# An antibody Fv against a Chloroflexota response regulator domain

The target is a response regulatory domain-containing protein from Chloroflexota, possibly one domain of a longer chain. The site combines a helical stretch and its adjoining loop with a strand and the residues just beyond it.

Target sequence: MTRVFLADSQPDVRSAMRLLLKDLNMQVVGDAADWPTTLSQAFGTQPDLLVVDWDLIPHDTSLRELRATCPAAVVIVLISHLDARKQAALSAGADSFISKGDTPVRIAERLRAAAANIIQP

Starting Fv: VH: QVQLQQSGPGLVKPSQTLSLTCGISGDSLTSSYVEWNWLRQSPSRGLEWLGRTYYDGKLVNDYAVSMKSRITINPDTSRNQFSLQLNSVTPEDTAVYYCARTSLFYGNTYIYGIDVWGRGTLVTVSS VL: QSVLTQPPSASGTPGQRVTISCSGSSSNIGLYTVNWYQQVPGKPPKLLIYYNNKRASGVSDRFSGSKSGTSASLAISGLQSEDEADYYCEAEDFDSGDDVFGGGTKLTVL

A model of the two together, with the target as the first chain:
């Protein structure tokens, strides 16, 4: 069962994602509403999949710190179309991107594809 | 393979409305991180971006500042096509018109550019 | 008048290296990435370089791009006769919200 960590400041988004992940037979092993908690709790849980909201990531931080913390995890960034247009340089640190404005079916397809890229030790 | 099929009249009289349609095959009008553009090209002004439509939870349109008062882009998801209407045309609107796709990503690799172009439609505005 | 400024023409002989400049402002090239397009007569433009310096699929490594400050440059090494085309730079502009192009550079291979 794929182990997922959620990081998003909006509780409604985390709740919606928990329901979607449950339908995909994935386990949510933790969630966070801020970046420092994301780093510390992702380290403690060592998830297979990290789903991180773009707005949570500090401007002066790259995803390299998160990658060092969870080197085996697939990192997905939730980012709007407009922000993706502006911030393409951040893509160097993410494995995949998902739009929060997409339909649940299409979000589920992207999550399944990301899970297929998980490297099993 | 993504292809764009343009259609519409090649001759329009001054003060009338220019109307063109672009059909999409091999991709969806509502694909994430993809934008659907209209552009035009003339000897006097070169390449001009006119506007775009894209899906981000809903359909969004952006129009060039110079064109806002006269332009409408109409996405049609049921037919997987998008159209251009340009009102009150003058001979200055004579150009080759293109529909085109911008991709922000290809898989997990950033590609940021207009990567698929229609063949172009010459529209002449003449009395 | 184009928002981005390119020389109207450039030329070189086979085997030479040619550069094409693109001058913008702090509201476009200074903030955003630059793309380059090649257009052969009678055909639509084709994406050549994206994200300042990355080659589109199938584009020869003879083509390279760079950006510094508010200016960008396209370089073509080992010039060949099939490189004869029009070349356009493009970027988003913050002040207008528009996508903006250079006026184009006609490259002649002598």
């Amino acid at each position: 069962m794929t182990r997922v960590f959620l990081a998003d400041s909006q509780p409604d988004v985390r709740s919606a994602m928990r329901l979607l992940l449950k339908d995909l037979n994935m386990q949510v092993v933790g969630d966070a509403a801020d970046w420092p908690t994301t780093l510390s709790q992702a380290f403690g849980t060592q998830p297979d999949l990290l789903v991180v909201d773009w707005d949570l990531i500090p401007h002066d931080t790259s995803l390299r710190e998160l990658r060092a913390t969870c080197p085996a995890a697939v990192v997905i960034v939730l980012i709007s179309h407009l922000d993706a247009r502006k911030q393409a340089a951040l893509s160097a640190g993410a494995d995949s991107f998902i739009s929060k404005g997409d339909t649940p079916v299409r979000i589920a397809e992207r999550l399944r594809a990301a899970a297929a890229n998980i490297i099993q030790p | 393979q993504v292809q764009l099929q343009q259609s519409g009249p090649g001759l329009v009289k001054p003060s009338q409305t220019l109307s063109l349609t672009c059909g999409i095959s091999g991709d969806s009008l509502t694909s994430s991180y993809v934008e659907w553009n209209w552009l035009r090209q003339s000897p006097s002004r070169g390449l001009e971006w006119l506007g775009r439509t894209y899906y981000d939870g809903k359909l969004v349109n952006d129009y060039a500042v110079s064109m806002k008062s006269r332009i409408t882009i109409n996405p049609d998801t049921s037919r997987n096509q998008f159209s251009l209407q340009l009102n009150s045309v003058t001979p200055e609107d004579t150009a080759v018109y293109y529909c085109a796709r911008t991709s922000l990503f290809y898989g997990n690799t950033y590609i940021y550019g207009i990567d698929v172009w229609g063949r172009g439609t010459l529209v002449t505005v003449s009395s | 008048q184009s928002v981005l400024t390119q020389p109207p023409s450039a030329s070189g002989t086979p085997g030479q290296r040619v550069t094409i400049s693109c001058s913008g402002s702090s509201s476009n090239i200074g903030l955003y990435t630059v793309n380059w397009y090649q257009q052969v007569p009678g055909k639509p433009p084709k994406l050549l370089i994206y994200y300042n310096n990355k080659r589109a699929s199938g584009v020869s490594d003879r083509f390279s791009g760079s950006k510094s400050g508010t200016s960008a440059s396209l370089a073509i090494s080992g010039l060949q006769s099939e490189d004869e085309a029009d070349y356009y730079c493009e970027a988003e502009d913050f002040d207008s919200g528009d996508d903006v192009f250079g006026g184009g550079t006609k490259l002649t291979v002598l």

Antibody residues carry H: or L: for the heavy or light chain and are numbered sequentially along each. Target residues have no prefix, so H81 is a target histidine. Every structure and outcome here is computed, and none has been measured. Each design is compared with the baseline, the best one so far.

## The heavy-chain loops and the target surface

The first design combines S to N at position H:31 with G to I at position H:107, and predicted affinity falls. Either residue at H:31 only grazes R106. The isoleucine packs against R110 where glycine had no steady partner, but the pose shifts, and H:Y33 loses its contacts with I79, H81 and A84. That displacement may outweigh the new packing. Neither mutation is kept.

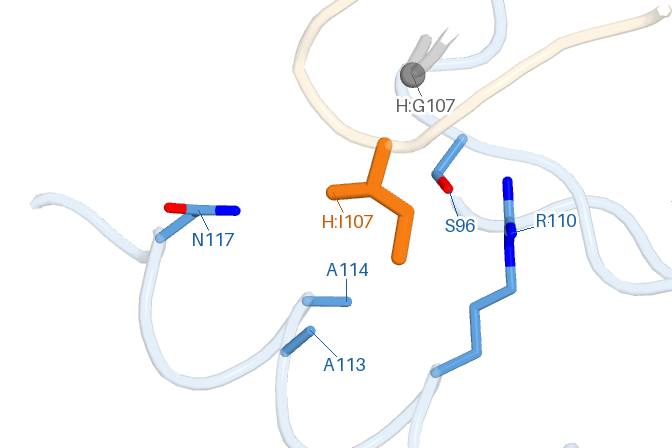
G to I at position H:107 near R110 and A113, with the old side chain gray, the new one orange and target residues blue. Here and below, any dashes link polar atoms that lie close in one sampled model; the text follows the consensus of the predictions, so the two can differ.

With Y to F at position H:33, in CDR-H1, predicted affinity rises. The tyrosine hydrogen-bonded to the backbone of I79, I98 and S99. Phenylalanine gives up those bonds and the H81 contact but still packs against I79, A84, F97, I98 and S99, while L:Y51 gains packing on L90. This largely nonpolar patch seems to suit a ring with no hydroxyl to bury. The design becomes the baseline.

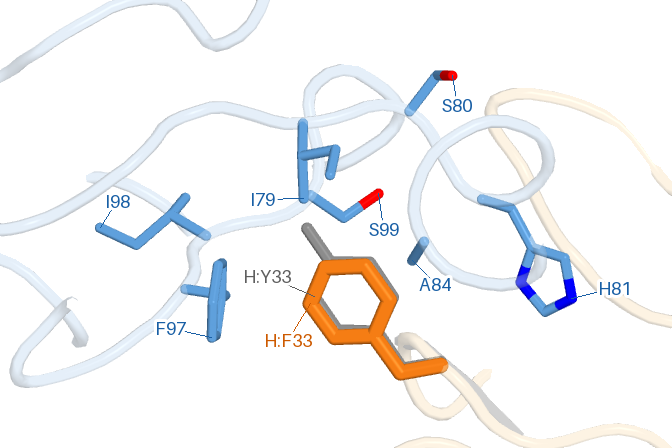
Y to F at position H:33, among I79, A84, F97, I98 and S99.

Pairing L to F at position H:104 with L to A at position L:31 raises predicted affinity again. In CDR-H3, the phenylalanine meets H81, A84 and R85 just as leucine did, perhaps more snugly, while neither residue at L:31 has a steady target contact. H:Y55 gains packing on R106, although H:F105 leaves A84 and R85 loses its bonds to H:Y112 and L:E92. This comparison cannot divide the credit, and both mutations enter the baseline.

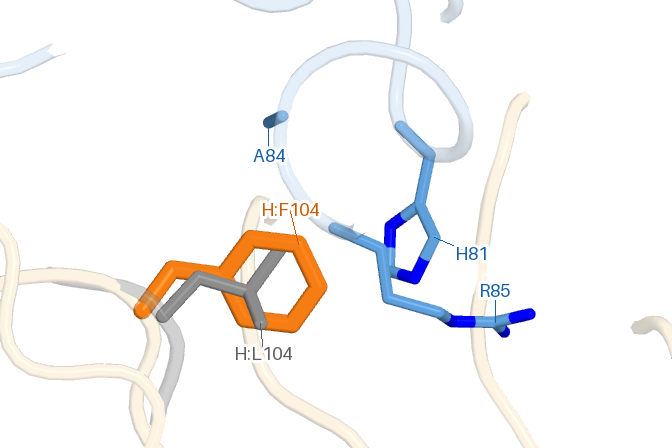
L to F at position H:104, beside H81, A84 and R85.

## Around F97, A88 and G101

Next come F to H at position H:105 and Y to K at position L:51, and predicted affinity drops. The more polar histidine loses phenylalanine's packing on F97. In CDR-L2, the tyrosine packed on A88 and hydrogen-bonded to its backbone, whereas lysine merely brushes L90 and S91. Either loss could be responsible.

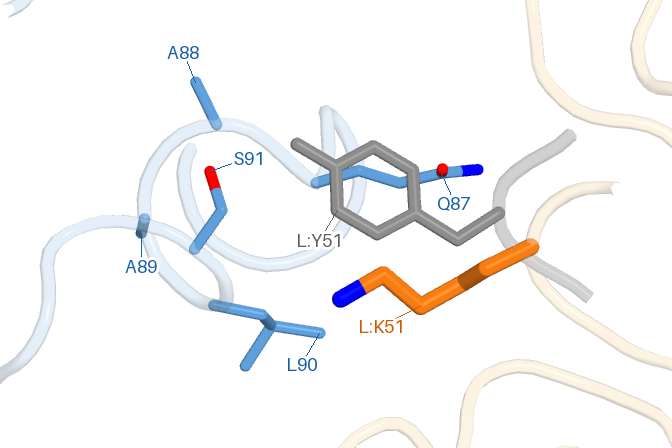
Y to K at position L:51, beside the target loop from Q87 to S91.

Changing G to D at position H:57, in CDR-H2, leaves predicted affinity about level. The backbone hydrogen bond to G101 survives, as it needs no particular side chain, and aspartate adds packing there. Elsewhere at R106, H:T30 gains a hydrogen bond and H:Y55 loses its packing. The baseline keeps glycine.

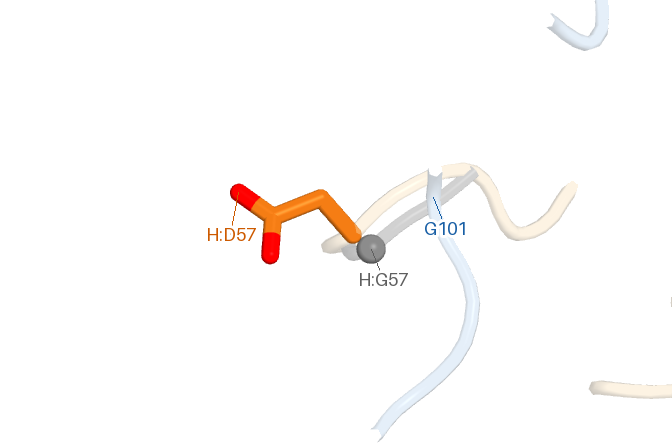
G to D at position H:57, next to G101.

When T to I at position H:30 accompanies F to L at position H:105, predicted affinity falls. The backbone bond from H:30 to R106 persists, and leucine still reaches F97. H:Y55 leaves R106, while new contacts form at Q87 and R85. Leucine may be a poorer partner for F97 than a ring, but the contacts give no clear explanation.

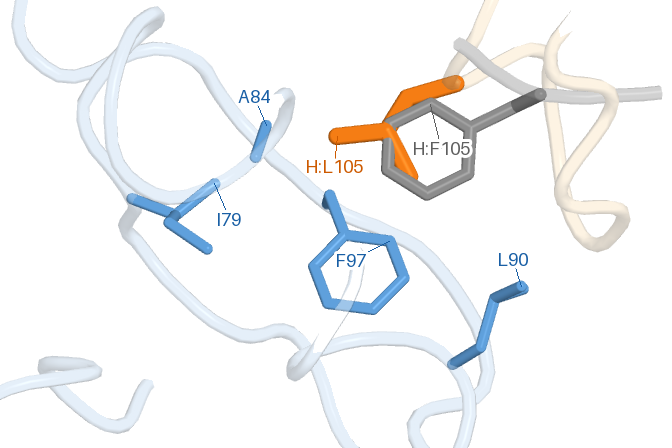
F to L at position H:105, near I79, A84, L90 and F97.

## H81 and the I79–F97 patch

A design with D to N at position H:56 sends predicted affinity sharply down. The aspartate packed against H81, and the variant has no reliable pose from which to read contacts. Since asparagine is nearly the same size, the likely issue is the lost charge or altered hydrogen bonding.

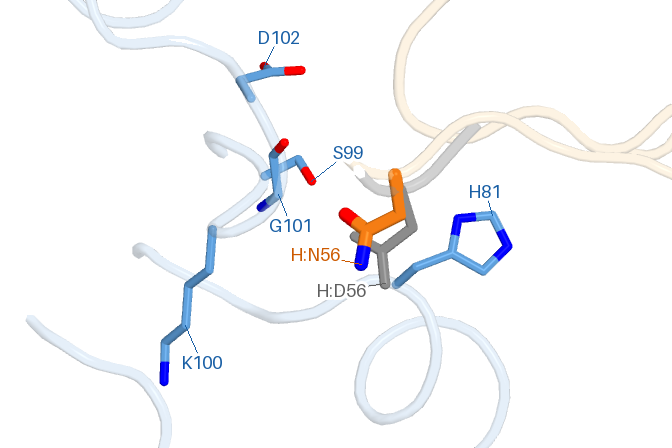
D to N at position H:56, overlaid on the baseline pose near H81 and K100.

For F to I at position H:33 with T to S at position L:33, the fall in predicted affinity is large. The model cannot place this Fv with confidence. L:T33 only skimmed A88, whereas H:F33 spanned the patch around I79 and F97. Replacing that flat ring with a branched chain is the likelier cause, though it is not tested alone.

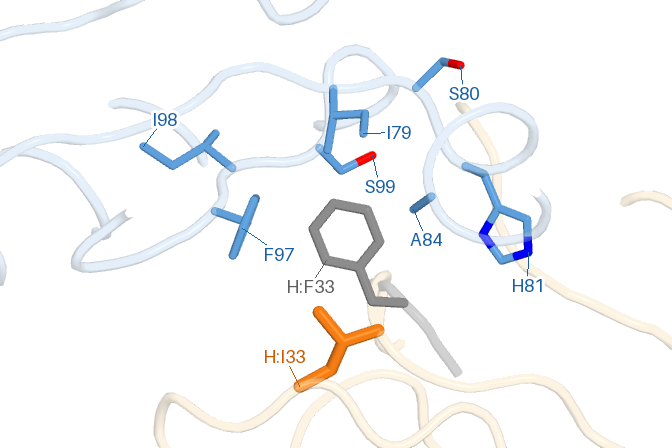
F to I at position H:33, overlaid on the baseline pose among I79, A84 and F97.

Predicted affinity plunges with F to N at position H:33 plus F to D at position H:104. No dependable pose emerges. Both rings packed against A84 and its neighbours, and small polar replacements would probably leave that surface poorly covered, even with R85 nearby to attract an aspartate.

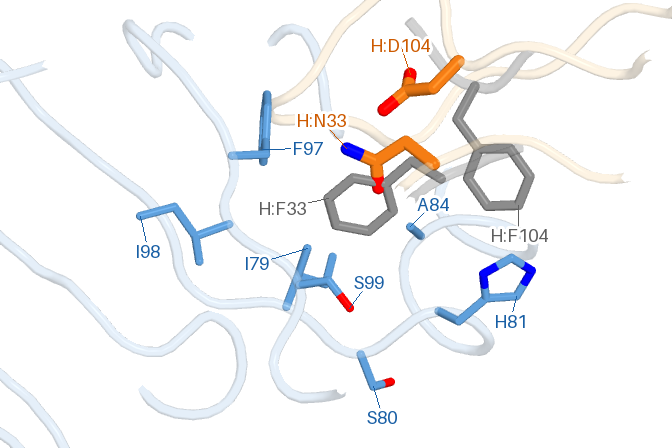
F to N at position H:33 and F to D at position H:104, overlaid on the baseline pose near H81, A84 and F97.

## The A84–R85 helix face

Combining F to L at position H:104 with Y to W at position H:110 lowers predicted affinity steeply. Leucine retains the ring's partners. H:Y110 had hydrogen-bonded to the backbone of A84 and R85 and packed on L90, but tryptophan, bulkier and lacking the hydroxyl, trades these for packing on A84 and F97.

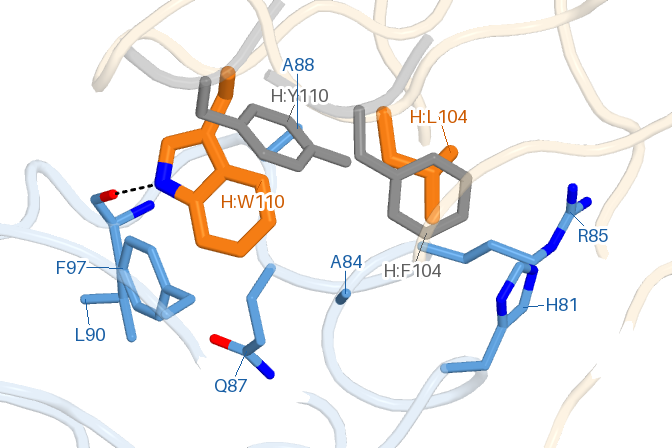
Y to W at position H:110 and F to L at position H:104, near A84, R85, L90 and F97.

On its own, F to L at position H:104 makes predicted affinity fall. Leucine still touches H81, A84 and R85, but the bonds from H:D62 to R85 and H:Y110 to A84 disappear as others form, including a salt bridge from L:E92 to R85. This isolates a benefit of phenylalanine, and suggests that tryptophan at H:110 deepened the previous design's fall.

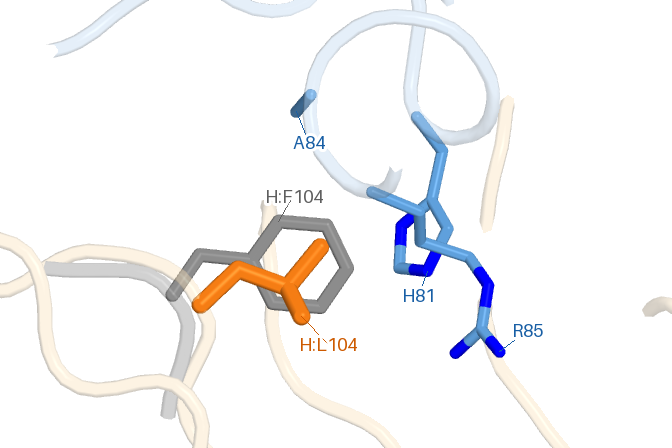
F to L at position H:104, facing H81, A84 and R85.

With F to W at position H:104, predicted affinity drops a long way. Tryptophan meets the same target residues, and L:E92 gains packing and a salt bridge with R85, so the contacts do not account for the result. Taken with leucine, it suggests a close requirement for size and shape.

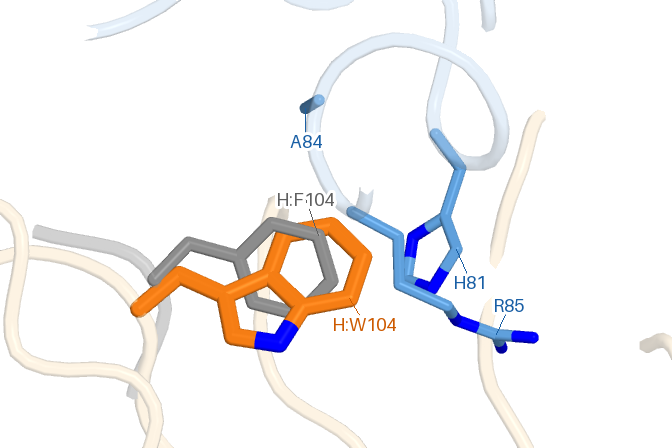
F to W at position H:104, against H81, A84 and R85.

## Polar contacts at R85 and D102

Substituting E to T at position H:35 brings a steep fall in predicted affinity. The glutamate packed against and hydrogen-bonded to H81, and formed a salt bridge with R85. The variant's pose is uncertain, but a short, neutral threonine is unlikely to bridge these residues.

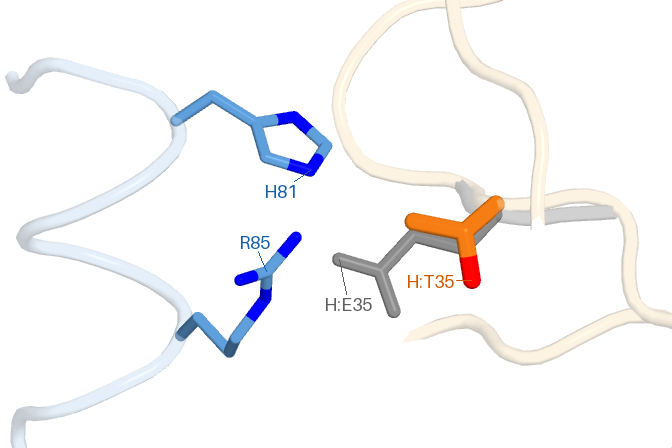
E to T at position H:35, overlaid on the baseline pose beside H81 and R85.

Predicted affinity hardly moves with S to N at position H:32. Serine hydrogen-bonded to D102 and R106, while asparagine keeps the D102 bond and exchanges the other for packing on S99. The trade looks even, and serine stays.

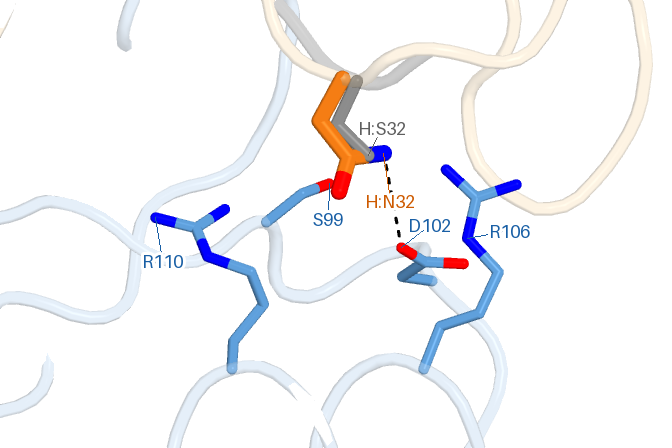
S to N at position H:32, near S99, D102 and R106.

## The neighbours of F97 and R85

Two mutations of F to Y, at positions H:33 and H:105, together cut predicted affinity heavily. Both phenylalanines packed on F97, and the variant yields no trustworthy pose. The starting design accommodated tyrosine at H:33, so the hydroxyl at H:105, or the combination in this baseline, may be the difficulty.

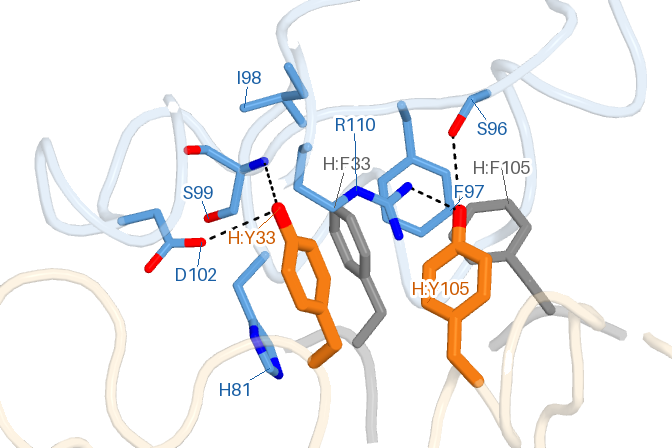
F to Y at positions H:33 and H:105, overlaid on the baseline pose around F97, I98 and S99.

Changing R to L at position H:52 makes predicted affinity fall. The arginine sat close to the like-charged R85, which leucine scarcely contacts. Removing that repulsion might be expected to help, so the target contacts leave the result unexplained. Arginine may support nearby acidic residues of the antibody.

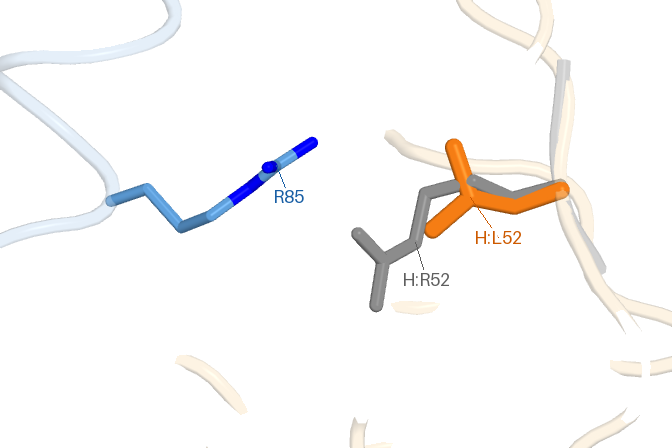
R to L at position H:52, near R85.

## What the target wants

The best design carries Y to F at position H:33, L to F at position H:104 and L to A at position L:31. Its modelled interface is confident, and its predicted affinity is far above that of the start.

Final Fv: VH: QVQLQQSGPGLVKPSQTLSLTCGISGDSLTSSFVEWNWLRQSPSRGLEWLGRTYYDGKLVNDYAVSMKSRITINPDTSRNQFSLQLNSVTPEDTAVYYCARTSFFYGNTYIYGIDVWGRGTLVTVSS VL: QSVLTQPPSASGTPGQRVTISCSGSSSNIGAYTVNWYQQVPGKPPKLLIYYNNKRASGVSDRFSGSKSGTSASLAISGLQSEDEADYYCEAEDFDSGDDVFGGGTKLTVL

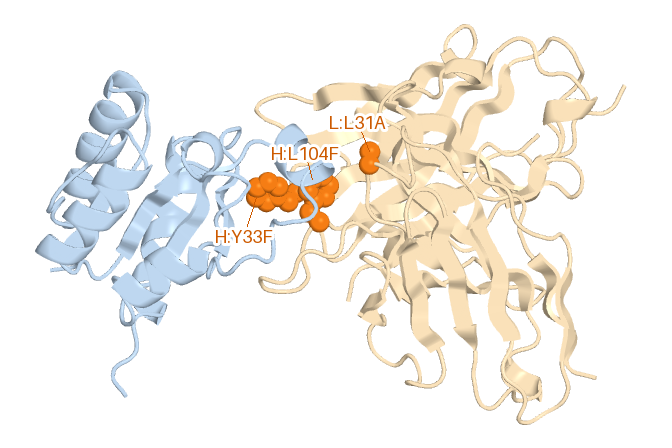
The final complex, with the target pale blue, the antibody pale orange and side chains that differ from the start as orange spheres.

The predictions favor phenylalanine at H:33, over the I79–F97 patch, and at H:104, against H81, A84 and R85. They also favor acidic residues around H81, with H:E35 reaching on to R85 and H:D56 alongside, and the retention of H:R52 despite its charge. Evidence from paired mutations supports keeping H:F105 on F97, and H:Y110 and L:Y51 bonded to the target backbone. H:32 tolerates asparagine and H:57 aspartate, while the contribution of L:A31 remains unknown.

The changes to avoid, by these predictions, are neutralizing H:E35 or H:D56, making H:104 smaller or larger, and probably removing the ring at H:33 or adding bulk at H:107 or H:110.